Side-chain requirements of a nanobody directed against Cedecea neteri TolA

The target was TolA, an inner membrane protein involved in cell envelope integrity, from Cedecea neteri; the sequence used may represent a single domain. The site lay largely on helices, with contributions from adjoining loops. All complex structures were predicted, and the effect of each swap on binding was computed from them rather than measured.

Target sequence: MTRFGLRTLILSGCLSVAGCQHRTVTTPPPDAPIHFGDKYTGDNPNEYAGLLSRAIEQNFFDIDQWRGKTCTLRLNMEEKTVKYEHGNLELCRAAMGDVSGAVLPAPSEAVRKVFVHVALEFKP

Starting nanobody sequence: EVQLVESGGGLVQAGESLRLSCAASGSTISNRVVGWYRQPPGKQREGVAAIYGFGDTFYAESVKGRFAISKANAKNTVYLQMNSLRPEDTAVYYCKVAVGYDAYWGQGTQVTVSS

The predicted pose of the binder on its target:
Amino acid sequence: MTRFGLRTLILSGCLSVAGCQHRTVTTPPPDAPIHFGDKYTGDNPNEYAGLLSRAIEQNFFDIDQWRGKTCTLRLNMEEKTVKYEHGNLELCRAAMGDVSGAVLPAPSEAVRKVFVHVALEFKP
Amino acid sequence: EVQLVESGGGLVQAGESLRLSCAASGSTISNRVVGWYRQPPGKQREGVAAIYGFGDTFYAESVKGRFAISKANAKNTVYLQMNSLRPEDTAVYYCKVAVGYDAYWGQGTQVTVSS
Repeated sequence: MTRFGLRTLILSGCLSVAGCQHRTVTTPPPDAPIHFGDKYTGDNPNEYAGLLSRAIEQNFFDIDQWRGKTCTLRLNMEEKTVKYEHGNLELCRAAMGDVSGAVLPAPSEAVRKVFVHVALEFKP
Repeated sequence: EVQLVESGGGLVQAGESLRLSCAASGSTISNRVVGWYRQPPGKQREGVAAIYGFGDTFYAESVKGRFAISKANAKNTVYLQMNSLRPEDTAVYYCKVAVGYDAYWGQGTQVTVSS
């Protein structure tokens, strides 16, 4: 049935063009694990936040296409996970990989009591 | 001590290919983010491609579809396959890895693409 085959190809082509014509929008990245390395032994949450930010910034792959975009991720220090909260999906996918691939300072007990959930903002 | 050594640069014609290597020593890179950066003549250093510990890759828009980053964990080495080279790809190429709170850079390898 030539009509059926032609209509199937046209509909498939139209759906492919409409739905996947080089679209850059992806689904939100899934939750990912975080990894702790050397322990922060102090009791100063601001100092810990600085070390955390430094470890993340050292891993960040910064390219011009991120300019003007934002991303917010949320760390759960107890569950040792990072999750997407909101923002540009491509930037957040990169930021998620950055955080999950970083070796983060392990929080002290004093810091852990204050830093259970941490919001990370990326404004490249 | 962490050291990175880039190799594989050279002079090529537009449309040709090169494969850069970044050999790491002093730390394993299997679970780390490794990035390639380049500095064109008279311009600021810019990111080119990165590979993450889980195998995810990211590329600058200018190189998507032409460059491919890969990792050989057994050799502690990251590669940048550069295809369909253009004169604007001319730059010194650096690899980078972060270990702890410090970034480590190689000394760079020159890539020159003539028209």

Residues are numbered sequentially along each chain, not by an antibody scheme. In the starting model, binder Y37, A50 and F58 gathered around target F61, with F58 also reaching target R93 and A94. Binder V33 lay against target N59, while binder Y52 and F54 faced the target stretch from G97 to S100. CDR3 met the target helix bearing L51, R54, A55 and Q58. Each trial made one or two swaps in the best binder found so far, termed the parent sequence, and was compared with it.

1. A50T, in CDR2, was predicted to be very harmful. Binder A50 had rested against target F61, and with threonine in its place the complex could not be modelled reliably. There may have been too little room beside the aromatic ring for a branched side chain, although no trustworthy contacts were available to confirm this.

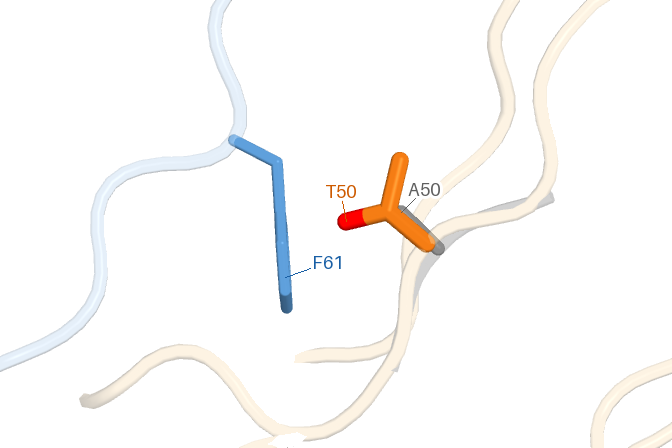
A50T is laid onto the parent's pose beside target F61, with the old side chain in gray, the new one in orange and the target in blue. Throughout, dashed lines are the polar contacts of just the one model drawn; only those that persist from model to model count as bonds in the text.

2. A50Y was also predicted to do severe harm. The large ring replaced the methyl group that had met target F61, and again no dependable binding pose emerged. Since both a modest and a large increase in size failed, the position probably required a very small residue, and alanine stayed.

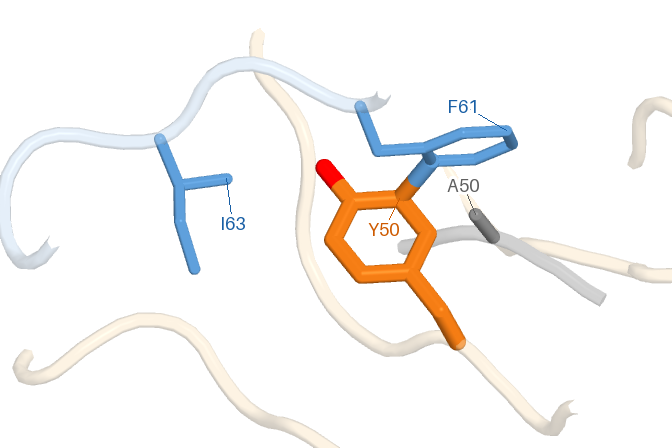
A50Y is shown with target F61 and I63.

3. Y101L, in CDR3, was predicted to be helpful and entered the parent sequence. The tyrosine had contacted target L51, R54, A55 and P105, with its backbone hydrogen-bonded to target R54 and Q58. Leucine kept the packing against L51, R54 and A55 and the bond to Q58, but no longer reached P105. A compact aliphatic group may have fitted this largely nonpolar patch of helix better than a long ring with a polar tip.

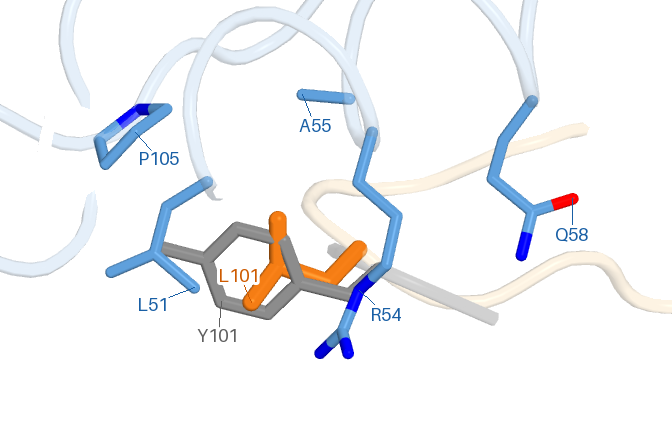
Y101L is shown with target L51, R54, A55, Q58 and P105.

4. The CDR2 swap Y52A was predicted to help, and it too was carried forward. Tyrosine had lain across target A94, G97 and D98, whereas alanine only grazed G97. The loss of contact did not itself explain the gain, though removing a bulky ring may have let neighbouring binder residues settle more comfortably on the helix.

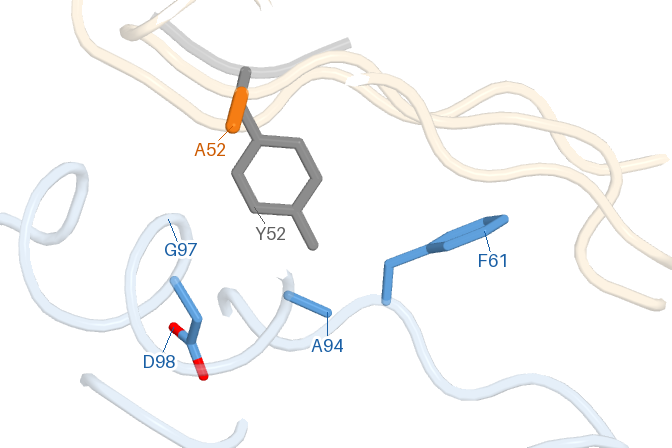
Y52A is shown with target F61, A94, G97 and D98.

5. R32H + L101F was harmful in the prediction and was not retained. In CDR1, histidine formed a hydrogen bond to the backbone of target G101, where arginine had only brushed target G101 and V103. Phenylalanine kept leucine's packing partners and reached target P105, but a backbone hydrogen bond to target R54, present in this model of the parent sequence, was absent. Binder F58 also lost a contact with target W66. The result was consistent with leucine being preferred over a ring at position 101, but neither swap could be blamed alone.

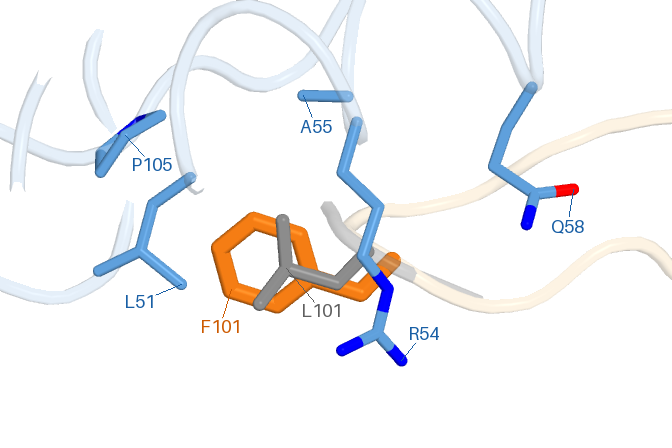
L101F is shown with target L51, R54, A55, Q58 and P105.

6. N31E + V33L, both in CDR1, was predicted to be helpful, and the pair joined the parent sequence. Binder N31 had scarcely met target G101, whereas E31 lay against target H35. Leucine preserved valine's contact with target N59 and extended to target D98, while binder R32 gained a hydrogen bond to the backbone of G101. The longer side chains may have seated the loop more fully, but their separate contributions were not resolved.

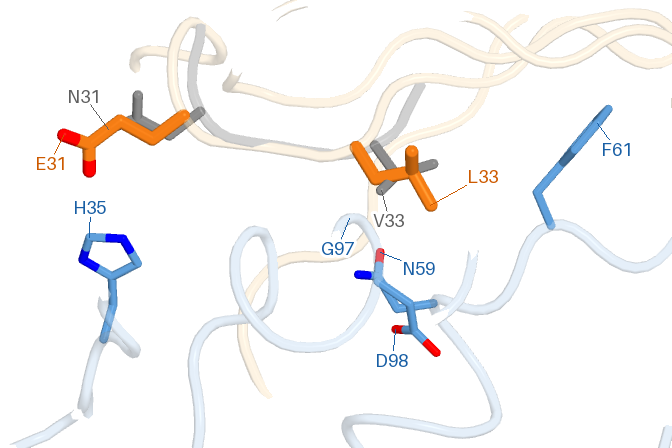
N31E + V33L is shown with target H35, N59, F61, G97 and D98.

7. V99F, in CDR3, was predicted to be harmless but of no clear benefit, so the parent sequence was unchanged. Valine and phenylalanine alike made only marginal contact with target V103, although binder A103 came to rest against target Q58. Position 99 appeared to sit at the edge of the interface, where an added ring found little to cover.

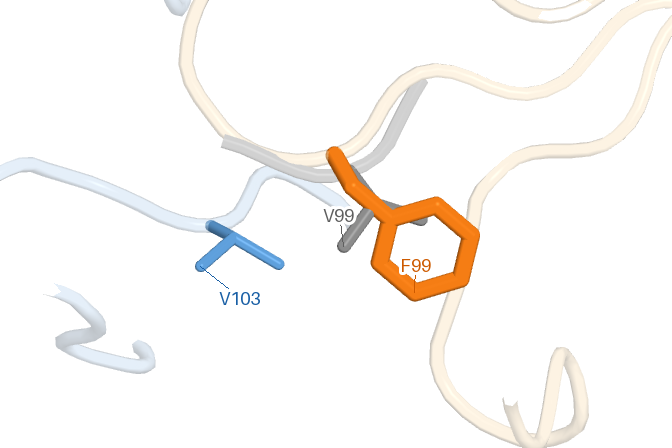
V99F is shown with target V103.

8. The prediction for L33N was strongly harmful. Asparagine still touched target N59 and added a hydrogen bond to the backbone of target G97, but it gave up leucine's contact with target D98. Binder R32 lost its bond to target G101, and binder F54 left target M96 and G97 for target P33. The new polar interaction apparently could not repay the loss of nonpolar packing and the disturbance of its neighbours.

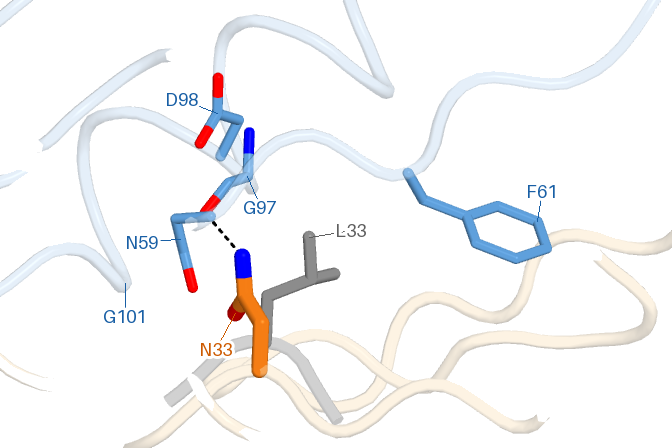
L33N is shown with target N59, F61, G97, D98 and G101.

9. L33I + F58L was predicted to be highly harmful. Isoleucine retained target N59 but not D98. In CDR2, L58 stayed on target F61 but exchanged target R93 and A94 for I63 and W66. Binder R32 lost its hold on target G101 and V103, and binder F54 parted from target M96; a salt bridge gained between binder D102 and target R54 did not compensate. Both swaps preserved hydrophobicity, which suggested that shape mattered at one or both positions.

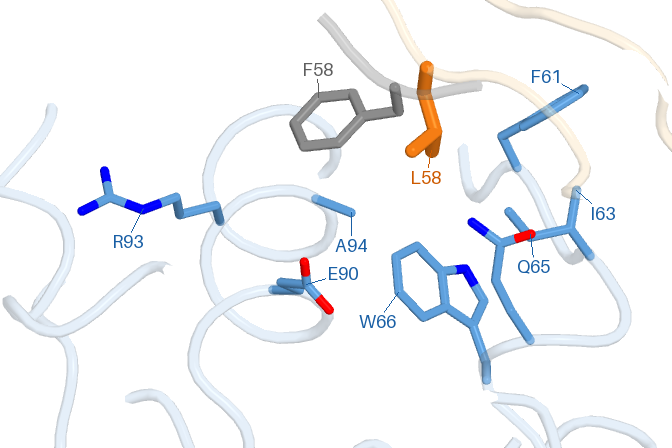
F58L is shown with target F61, I63, W66, R93 and A94.

10. F54Y + D102N was predicted to be harmless, with essentially no change, and was not adopted. Tyrosine lay on target M96 and G97 as phenylalanine had, adding a hydrogen bond to the G97 backbone. At binder position 102, aspartate and asparagine each only skimmed target Q58. Unless opposing effects cancelled, neither the extra hydroxyl nor the lost charge mattered much.

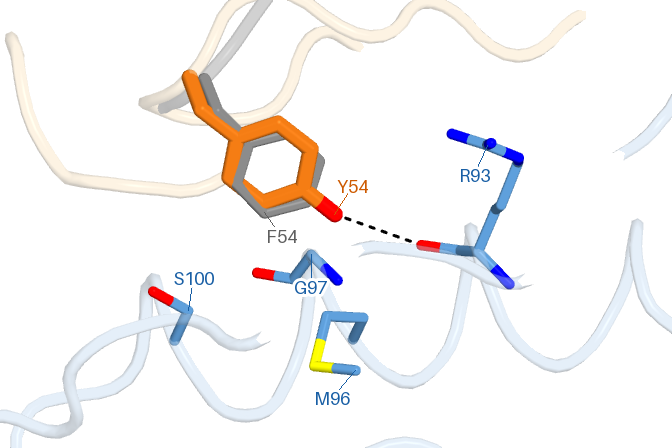
F54Y is shown with target R93, M96, G97 and S100.

11. Severe harm was predicted for D56T, in CDR2. The aspartate had formed a salt bridge with target R93, and the threonine variant could not be placed on the target with confidence. A neutral side chain cannot balance arginine's positive charge, so loss of this pairing was the likely cause.

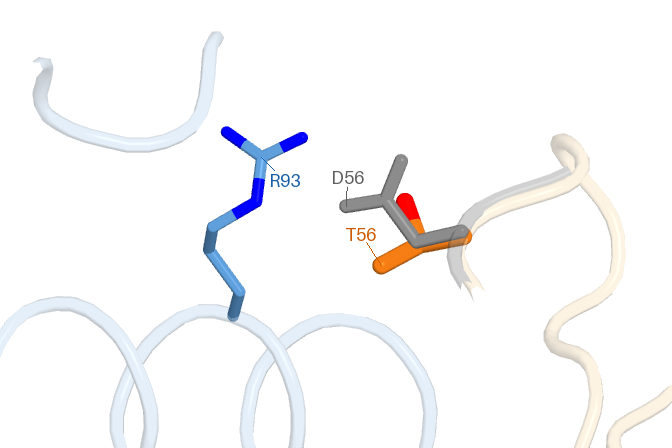
D56T is laid onto the parent's pose beside target R93.

12. R32Y + A103Q was predicted to be harmful. Tyrosine maintained arginine's contact with target V103 but not its hydrogen bond to the backbone of target G101. In CDR3, glutamine packed against target Q58 and bonded to its backbone, where alanine had hardly reached, and binder V99 gained packing with target V103. The lost bond may have outweighed these additions, or the larger residue at binder position 103 may have carried its own cost.

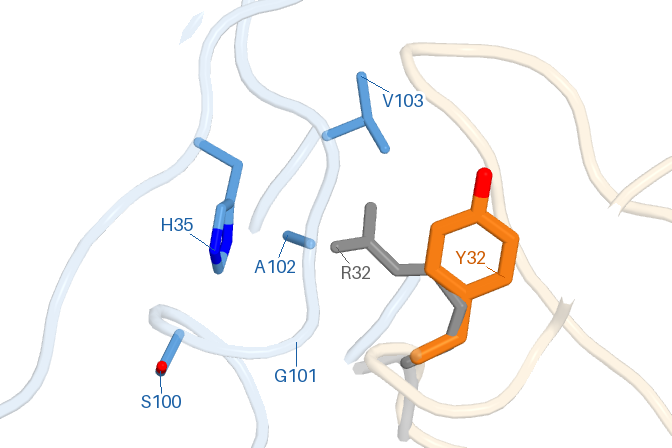
R32Y is shown with target H35, S100, G101, A102 and V103.

13. F58Y came out as harmful in the prediction. The ring kept its contacts with target F61, R93 and A94, and the tyrosine added a hydrogen bond to the R93 backbone, so the contacts did not account for the decline. One possibility is that removing water from the hydroxyl cost more than the bond returned.

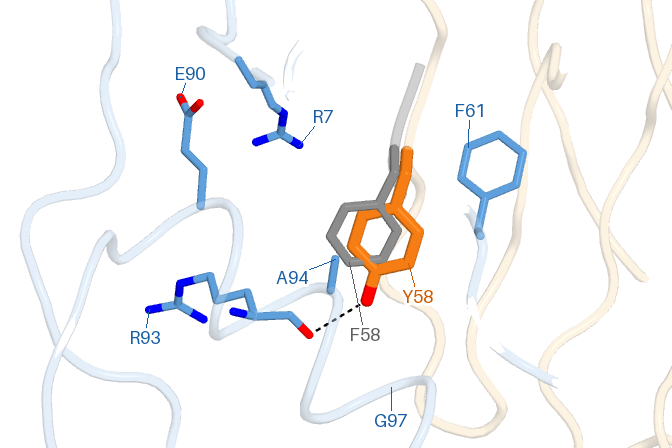
F58Y is shown with target F61, E90, R93, A94 and G97.

14. A103F was likewise predicted to be harmful. Phenylalanine lay against target Q58, which alanine had only lightly touched, and no lost contact explained the result. Together with trial 12, it suggested that extra bulk at this CDR3 position was not useful even when it reached the target.

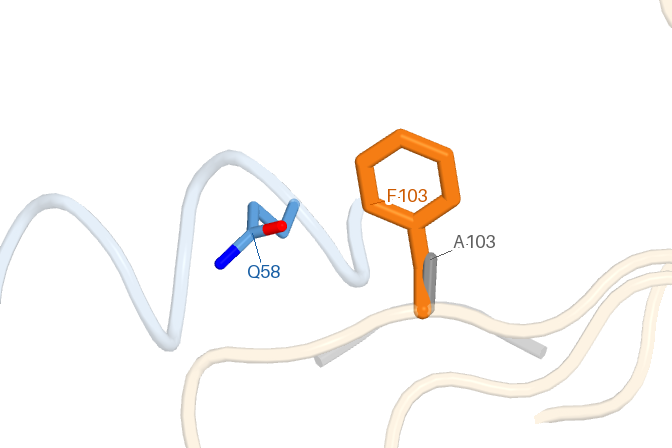
A103F is shown with target Q58.

15. For D56S + L101M, the predicted effect was very harmful. In the parent sequence, D56 had paired with target R93 and L101 had covered target L51, R54 and A55; the variant yielded no reliable pose. Given the similar result with D56T, loss of the negative charge was a plausible explanation, and the effect of methionine remained unknown.

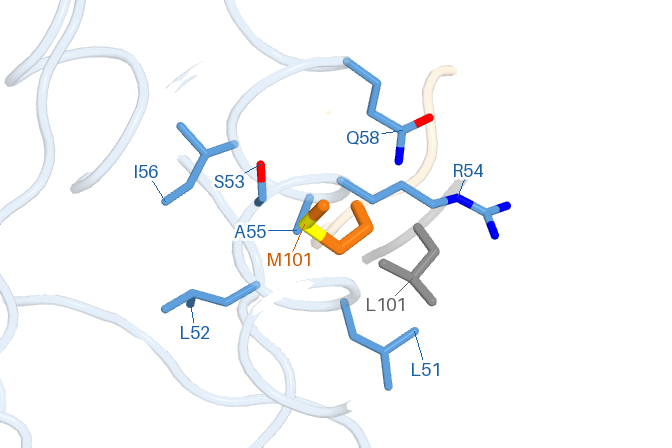
L101M is laid onto the parent's pose beside target L51, R54, A55 and Q58.

16. R32I was predicted to be severely harmful. Isoleucine remained against target V103, but its side chain could not hydrogen-bond to the backbone of target G101. Binder L33 instead packed against G101 and bonded to it backbone to backbone, and binder A52 closed on target G97. Meanwhile, binder F54 lost target M96 and G97, and the salt bridge from binder D56 to target R93 disappeared. Arginine therefore seemed to support a binding geometry on which CDR2 also depended.

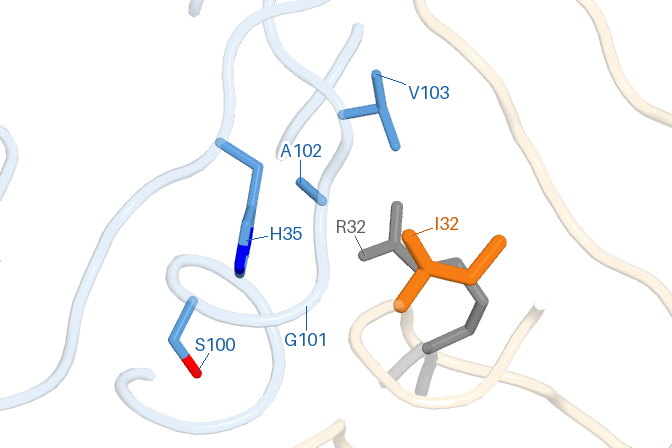
R32I is shown with target H35, S100, G101, A102 and V103.

The best design overall was the one from trial 6, carrying N31E + V33L + Y52A + Y101L. It was predicted to be a large improvement on the starting nanobody, and its interface was modelled with confidence.

Final nanobody sequence: EVQLVESGGGLVQAGESLRLSCAASGSTISERLVGWYRQPPGKQREGVAAIAGFGDTFYAESVKGRFAISKANAKNTVYLQMNSLRPEDTAVYYCKVAVGLDAYWGQGTQVTVSS

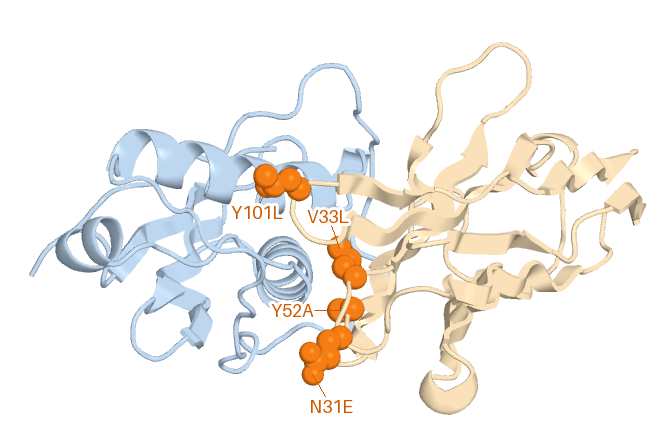
The final complex is shown with the target in pale blue, the binder in pale orange and the side chains that differ from the start as orange spheres.

The predictions favored a close nonpolar fit around target F61, supplied by binder Y37, a very small residue at position 50 and phenylalanine at 58. Beside this core, they favored binder D56 to pair with target R93, and binder R32 to reach the backbone of target G101. Leucine was the best residue tried at binder position 101, against target L51, R54 and A55, and alanine was preferred to tyrosine at 52. Leucine was also favored at binder position 33, spanning target N59 and D98, although its advantage over valine was seen only together with binder E31. Binder K96, A98 and G100 engaged target Q58 but, like Y37, were never varied. Binder positions 54, 99 and 102 tolerated the swaps tried, with 54 keeping an aromatic ring on target M96 and G97.

In the binder, the predictions argued against enlarging positions 50 or 103, neutralizing D56, replacing R32, or introducing polar groups at 33 or 58. Added hydrogen bonds and larger side chains often brought no predicted benefit, and this site appeared to favor side chains that fitted without displacing the interactions around them.